Redesigning a minibinder against a phage protein, trial by trial

The target is a phage protein, possibly one domain of it, with this sequence: MKLSLVIAALRARCPMFAGNVAGAAEFKAIPETGKMRLPAAYVVPTEDVTAEQKSLTDYWQNVTEGFAVVVVLDNTRDERGQAAGYDAVHDVRQEIWKALLGWEPDADAGPVAYSGGQLLDMDRGRLYYQFEFMLTREITEEDTRQQDDLNALDELKTVEIDFDYIDPGNGPDGIIEHHTKINLSE

The binder is a 65-residue minibinder, and its starting sequence was: DDSEDEAEERYEAAADAFEEAFERFMKAKRDGGKNGDGDDLRDEFRRLLLKFIIALFDLMEAKDS

Structure prediction before any mutation:
Amino acid sequence: MKLSLVIAALRARCPMFAGNVAGAAEFKAIPETGKMRLPAAYVVPTEDVTAEQKSLTDYWQNVTEGFAVVVVLDNTRDERGQAAGYDAVHDVRQEIWKALLGWEPDADAGPVAYSGGQLLDMDRGRLYYQFEFMLTREITEEDTRQQDDLNALDELKTVEIDFDYIDPGNGPDGIIEHHTKINLSE
Amino acid sequence: DDSEDEAEERYEAAADAFEEAFERFMKAKRDGGKNGDGDDLRDEFRRLLLKFIIALFDLMEAKDS
Repeated sequence: MKLSLVIAALRARCPMFAGNVAGAAEFKAIPETGKMRLPAAYVVPTEDVTAEQKSLTDYWQNVTEGFAVVVVLDNTRDERGQAAGYDAVHDVRQEIWKALLGWEPDADAGPVAYSGGQLLDMDRGRLYYQFEFMLTREITEEDTRQQDDLNALDELKTVEIDFDYIDPGNGPDGIIEHHTKINLSE
Repeated sequence: DDSEDEAEERYEAAADAFEEAFERFMKAKRDGGKNGDGDDLRDEFRRLLLKFIIALFDLMEAKDS
């Protein structure tokens, strides 16, 4: 699952973050200014769960893919009643729900569903809360190395039938990736 | 400044630990560790994610003061 799509959806549809949404796998993307605006959100993958293969003659599986949105909220009192502070979790959750629930991020993905939330930690200045989501995706024979070998690409290095990874250094995910570089020949 | 240096050390340690746990978790997803044993890797990944986020914000707060 491309978490960059989730990050973009949250940036576009949750004005309370004012664009302060990132992938938490961006370990070295520290803001130069030293200022961290709150509220902030971090999108991370969780685990994938597969169903049993539905056909012995075809490569067809359902994968339930999970991700989490970890939010950091201001825990100091705010005179304006903004989404910051201890009571803001409800409002933040509703904004995230409106951005994500029922959305199908790509053609093979089912709709995003909410699977739970929990307080992670809290101190005098910050509150950390996690919202979990999931969707179901189908894997078909077109997604397999066997089918890819039939389609043969010149100079293709190694293609693992793997879900949705991108060339390092491209797109919104600026995190260090030690993935095998894959250029799709089209 | 000792407090900024300490916050930076904690951040770097948390980032390294999270990066290692993230790679282990992602490797398990690719290798088909899809059922059963993922719970321990997920729990470690989430614990280290939180430590990393806290350490990031502590460092940025130290830089801001």

All the structures and binding changes described here are a computational model's predictions, not observations from an experiment.

Trial 1. The mutations p.Leu49Ile/p.Phe57His, both on the binder's second helix, left the modelled interaction about as strong as before, so the starting design remained the template. Leu49 had rested against the target's Val44, and Ile49 did the same. Phe57 had sat among the target's Met36, Leu38, Tyr42, Val72 and Arg126. His57 lost Leu38 but kept the other four, adding a hydrogen bond to Tyr42 and another from its own backbone to Arg126. Elsewhere, the binder's Phe22 lost its contact with the target's Pro45. One plausible reading is that the new polar contacts roughly paid for the lost greasy ones.

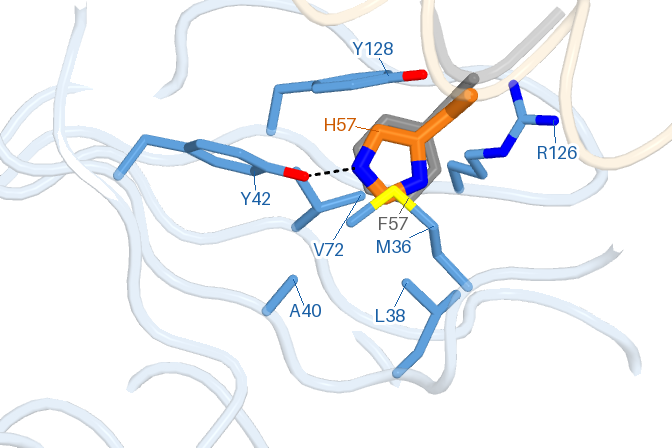
Close-up of p.Phe57His, with the old side chain in gray, the new one in orange and target residues including Met36, Tyr42, Val72 and Arg126 in blue. In every panel, a dashed line is a polar contact in that particular model; a bond that most other predictions lack is treated as absent in the text.

Trial 2. Next came p.Phe45Ile/p.Ile54Met/p.Phe57Leu, again all on helix 2, and the variant was less likely to bind, by the model. The template stayed as it was. In it, Phe45 only grazed the target's Pro45, Ile54 lay against Tyr128, and Phe57 filled the site between Met36 and Arg126. The model did not settle on a trustworthy placement for the variant, so its new contacts can't be read. Swapping Phe57 for Leu removed an aromatic ring from a site that includes the target's Tyr42, which may have hurt, but the three mutations can't be separated.

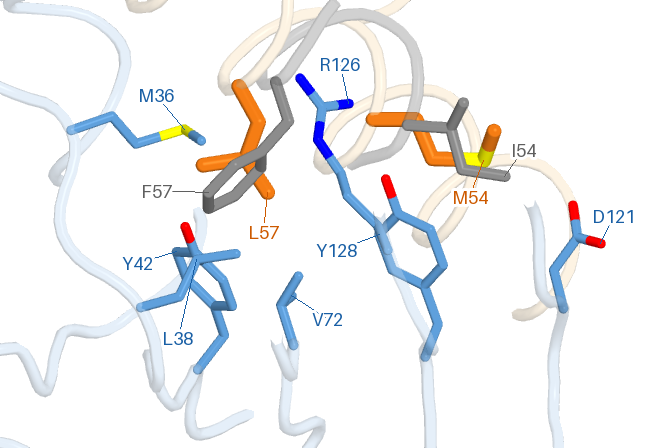
Close-up of p.Phe57Leu and p.Ile54Met, with target residues including Met36, Tyr42, Arg126 and Tyr128.

Trial 3. With p.Phe18Leu/p.Asp39Arg, the prediction barely moved, and the starting design was kept. Phe18, on helix 1, had touched the target's Ala24 and Phe27; the smaller Leu18 reached only Phe27. Asp39, at the start of helix 2, had sat near the target's Glu47, where two negative charges repel. Arg39 removed that clash but found no lasting partner. Around them, the binder's Asp16 gained a salt bridge with the target's Lys28, while Phe25 lost Glu47. These small gains and losses may simply have cancelled.

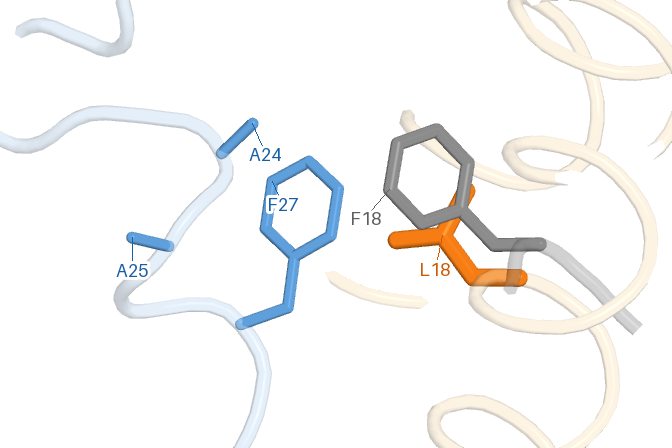
Close-up of p.Phe18Leu beside the target's Ala24, Ala25 and Phe27.

Trial 4. The triple change p.Phe25Glu/p.Leu49Glu/p.Phe57Tyr was predicted to weaken binding, and the template did not change. Phe25, on helix 1, had covered the target's Thr46 and Glu47, and Leu49 had rested on Val44. No reliable pose emerged for the variant. Two of the mutations put a negative charge where a greasy side chain had been, one of them next to the target's own Glu47, so repulsion and lost greasy contact are likely contributors. What Tyr57 did on its own can't be told.

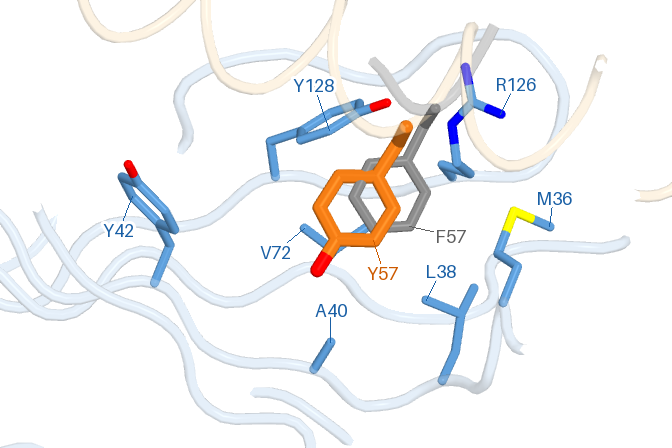
Close-up of p.Phe57Tyr, with target residues including Met36, Leu38, Tyr42, Val72 and Arg126.

Trial 5. Tyrosine was tried at position 57 again, this time in p.Phe57Tyr/p.Asp58Gly, and the pair came out behind in the prediction. The starting design was still the template. There, Asp58 made a salt bridge with the target's Arg126, which Phe57 also touched. Glycine has no side chain, so that charge pairing could not survive, and this is the likeliest cost. The variant's pose was too uncertain to show whether Tyr57 added to it.

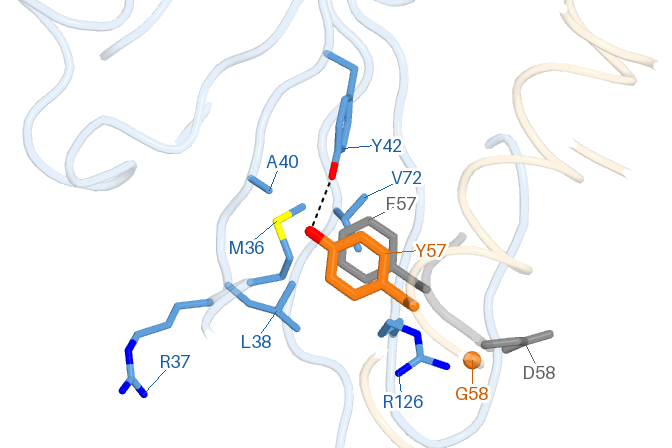
Close-up of p.Phe57Tyr and p.Asp58Gly, with target residues including Met36, Leu38, Tyr42 and Arg126.

Trial 6. The pair p.Lys29Gln/p.Phe57His came out ahead of the starting design in the prediction and became the new template. Lys29, near the end of helix 1, had formed a salt bridge with the target's Asp48; Gln29 instead lay along the neighboring Glu47. His57 kept Met36, Tyr42, Val72 and Arg126, gave up Leu38 and gained a hydrogen bond to Tyr42. The binder's Arg42 also lost some contact with Glu47. Histidine may suit this site because it is aromatic and polar at once, but the contacts don't explain why losing the lysine's salt bridge did no visible harm.

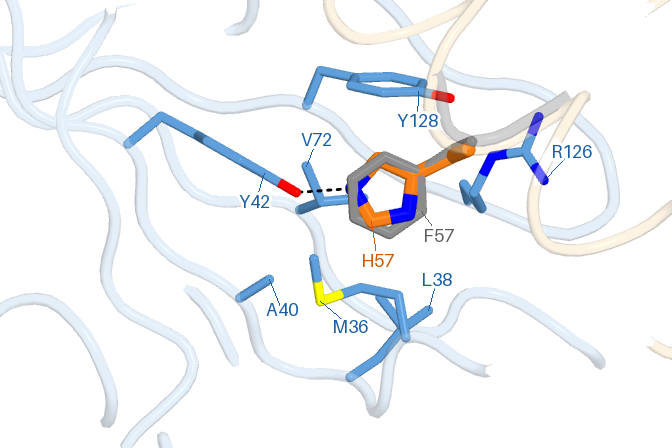
Close-up of p.Phe57His, with target residues including Met36, Tyr42, Val72 and Arg126.

Trial 7. On the new template, p.Gln29Thr/p.Ile53Asp was computed to be strongly unfavorable, and it was not carried forward. Ile53, on helix 2, had nestled against the target's Tyr42, Val70 and Tyr128, while Gln29 had lain along Glu47. The model could not place the variant with confidence. Aspartate carries a charge into a mostly greasy pocket that offers it no positive partner, which probably accounts for much of the drop, though the shorter Thr29 may have contributed.

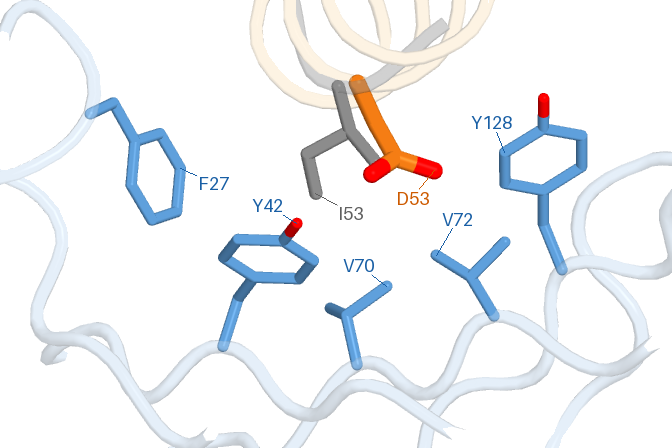
Close-up of p.Ile53Asp, with the variant laid onto the earlier design's pose, near the target's Tyr42, Val70 and Tyr128.

Trial 8. Two larger rings arrived together in p.Ile54Phe/p.Met60Phe, and the modelled interaction got much weaker, leaving the template from trial 6 in place. Ile54 had rested on the target's Tyr128. Met60, further along helix 2, had touched Ile30, Pro31, Gly34 and Met36. The variant had no dependable pose, so where the rings would go is unknown. Both are bulkier than the side chains they replaced, and crowding is a reasonable guess at one or both positions.

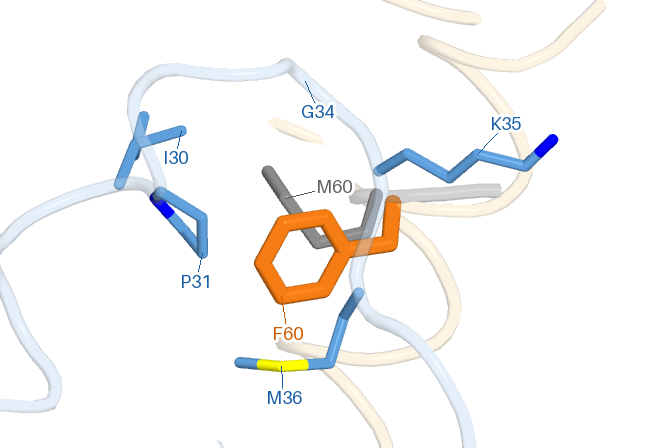
Close-up of p.Met60Phe, with the variant laid onto the earlier design's pose, near the target's Ile30, Pro31, Gly34 and Met36.

Trial 9. The pair p.Phe25Leu/p.Leu49Ile was predicted to weaken binding, so the template held. Leu25 lost the contact that Phe25 had made with the target's Thr46 and found no steady replacement. Ile49 kept Val44 but lost Phe27, and the binder's Phe22 came away from Pro45. Since p.Leu49Ile had come through trial 1 without a clear penalty, though beside a different mutation, the smaller side chain at position 25 is the stronger suspect.

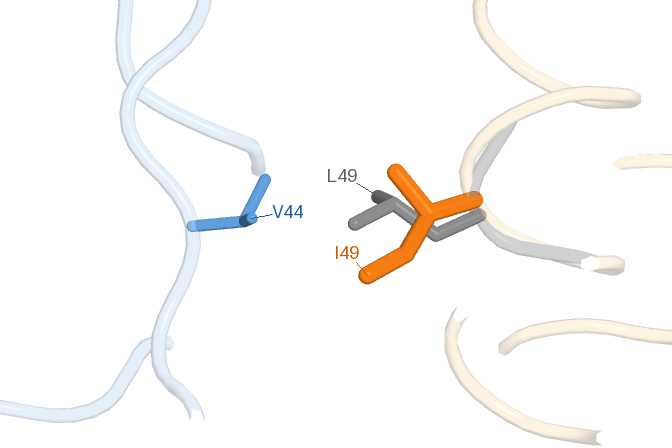
Close-up of p.Leu49Ile at the target's Val44, with the old binder laid onto the new pose.

Trial 10. Two acidic residues were replaced in p.Glu19Gln/p.Asp58Val, and the variant was less likely to bind, by the model; the template was unchanged. Glu19, on helix 1, had paired with the target's Lys28, and Gln19 made only slight contact there. Asp58 had paired with Arg126, and Val58 touched nothing steadily. The binder's Glu61 gained some contact with Arg126, while Met60 lost Ile30 and Gly34. Giving up two pairings of opposite charge is the simplest explanation.

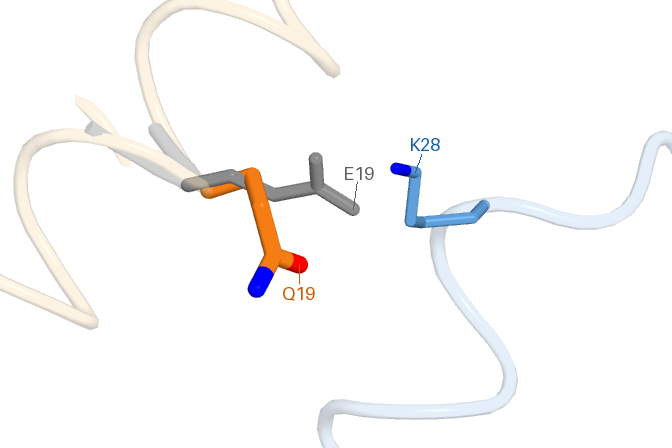
Close-up of p.Glu19Gln beside the target's Lys28.

Trial 11. With p.Gln29Tyr/p.Leu56Gly, the computed change was unfavorable, and the template from trial 6 stood. Tyr29 did find a partner, contacting the target's Asp48 and hydrogen bonding to it, in place of Gln29's contact with Glu47. At position 56, on helix 2, the leucine had lain against Tyr42, whereas Gly56 came only lightly near Ile30. The binder's His57 also lost its packing against Tyr42. The gain at position 29 apparently did not make up for the greasy side chain missing at position 56.

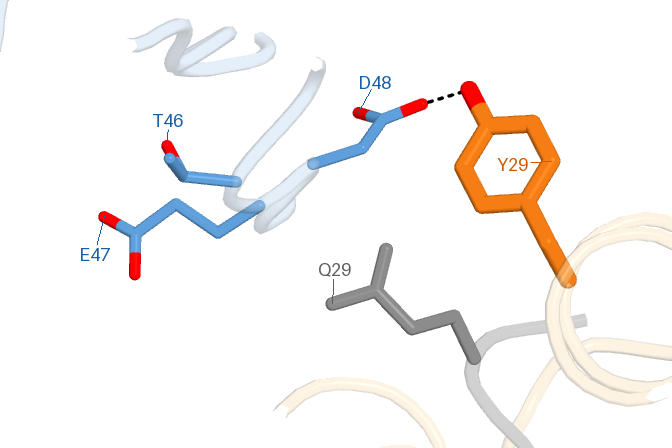
Close-up of p.Gln29Tyr, with the target's Thr46, Glu47 and Asp48.

Trial 12. The combination p.Phe45Tyr/p.Glu61Asp was predicted to strengthen binding and was carried forward as the template. Phe45 had made only marginal contact with the target's Pro45. Tyr45 lay against Val44, and its side chain hydrogen bonded to the backbone of Pro45. Asp61 kept the salt bridge that Glu61 had made with Arg126, and Met60 lost Pro31 and Gly34. The polar hydroxyl that tyrosine adds to the ring fits the new hydrogen bond, although p.Glu61Asp was not tested separately.

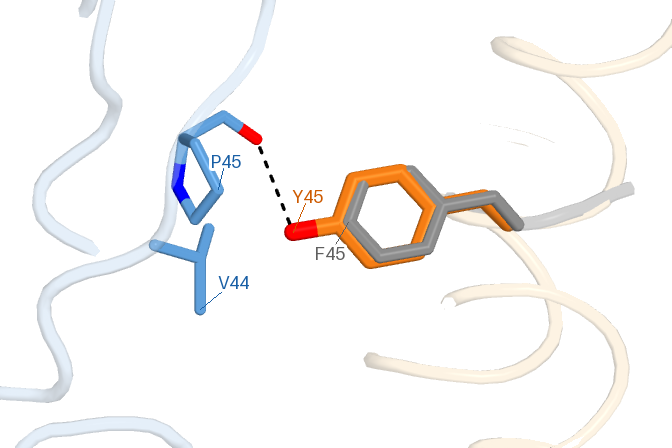
Close-up of p.Phe45Tyr beside the target's Val44 and Pro45.

Trial 13. Reshaping two greasy side chains with p.Leu50Val/p.Ile53Leu made little difference to the modelled interaction, and the template from trial 12 was retained. Leu50 had touched the target's Leu120 and Tyr128; the smaller Val50 kept Leu120 and exchanged Tyr128 for Asp121. Leu53 held on to all three of Ile53's partners, Tyr42, Val70 and Tyr128. Both sites stayed greasy, which probably explains the small effect.

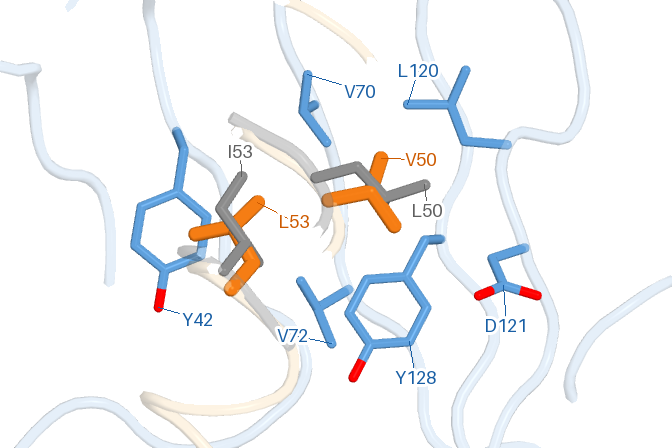
Close-up of p.Ile53Leu and p.Leu50Val, with target residues including Tyr42, Val70, Leu120 and Tyr128.

Trial 14. Three helix 2 mutations, p.Phe52Ile/p.Leu56Ile/p.Met60Gly, were computed to be favorable together, and the variant became the template. Ile52 kept Phe52's contact with the target's Phe27. Leu56 had touched Ile30, Pro31 and Tyr42; Ile56 kept Ile30 and took up Phe27 and Met36. Met60 had rested on Met36, while Gly60 only skimmed Gly34 and Lys35. On helix 1, Tyr11 gained a hydrogen bond to the backbone of Lys28, Phe18 reached Ala24, and Met26 reached Pro45. Less bulk on helix 2 may have let the binder settle closer, but no single mutation can be credited.

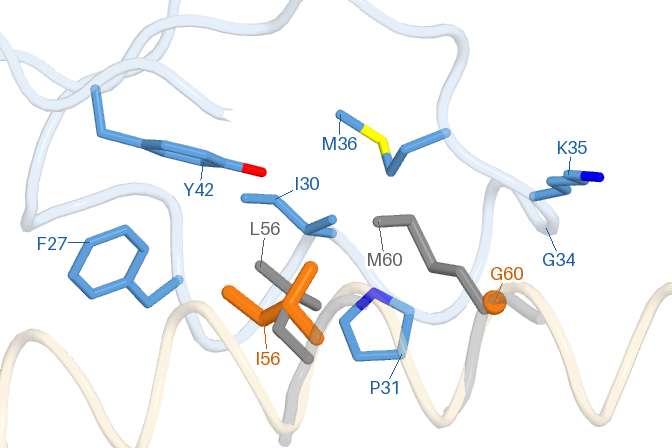
Close-up of p.Leu56Ile and p.Met60Gly, with target residues including Phe27, Ile30, Gly34 and Met36.

Trial 15. Finally, p.Phe25Arg/p.Arg42Gln came out behind in the prediction, and the template from trial 14 was kept. Arg25 still touched the target's Thr46 and hydrogen bonded to its backbone, but lost Glu47. Gln42 gave up the salt bridge that Arg42 had made with Glu47 and kept only a faint contact. His57 gained a hydrogen bond from its backbone to Arg126, while Met26 lost Pro45. The missing charge pairing at position 42 is a likely cost.

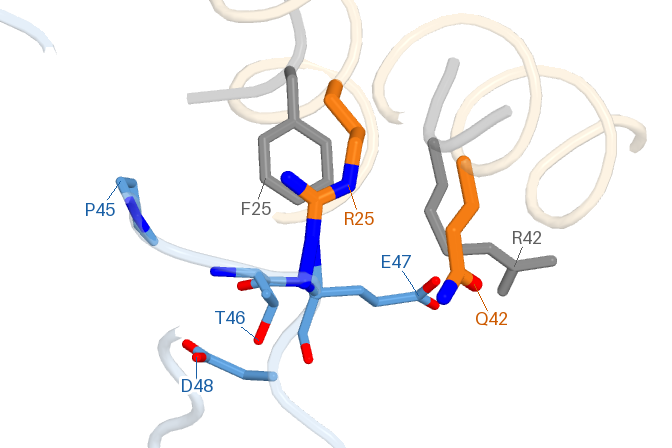
Close-up of p.Phe25Arg and p.Arg42Gln, with the target's Pro45, Thr46, Glu47 and Asp48.

The best design overall was the one from trial 14, predicted to bind far more strongly than the starting design. It carries p.Lys29Gln/p.Phe45Tyr/p.Phe52Ile/p.Leu56Ile/p.Phe57His/p.Met60Gly/p.Glu61Asp, and its sequence is: DDSEDEAEERYEAAADAFEEAFERFMKAQRDGGKNGDGDDLRDEYRRLLLKIIIAIHDLGDAKDS

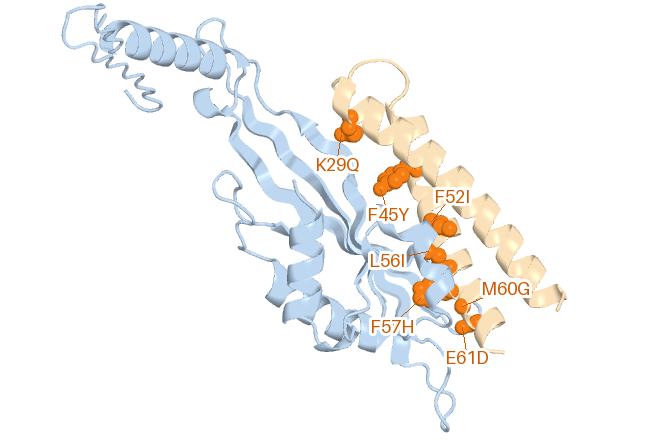
The whole final complex, with the target in pale blue, the binder in pale orange and the side chains that differ from the start as orange spheres.

What does this target want from a binder? The predictions favor a greasy core on helix 2. Position 53 faces the target's Tyr42, Val70 and Tyr128 and accepted isoleucine or leucine, while aspartate there was part of a steep drop. Position 50 tolerated valine or leucine, and position 56 did well with isoleucine but not, in its one test, with glycine. At position 57, histidine appears to fit best, as an aromatic ring that can also hydrogen bond to Tyr42; leucine and tyrosine appeared only in losing combinations.

Around that core, the predictions favor matching charges. Acids at binder positions 19, 58 and 61 pair with the target's Lys28 and Arg126, and Arg42 pairs with Glu47. Mutations that removed the pairings at 19, 42 or 58 all belonged to weaker variants. Position 29 is a caution against treating this as a law, since glutamine replaced a salt-bridging lysine in a winning pair. Tyrosine at position 45 is favored for its hydrogen bond to the backbone of Pro45, and phenylalanine at position 25 for its cover over Thr46 and Glu47, since glutamate, leucine and arginine there all came in losing sets.

The things to avoid are charge in the greasy core, lost partners for Lys28, Arg126 and Glu47, and probably extra bulk at positions 54 and 60. Glycine at position 60 was part of a winning set, while phenylalanine there was part of a sharp loss. Because the mutations were tested in groups, most of these preferences are best held as well-supported guesses, to be checked one mutation at a time.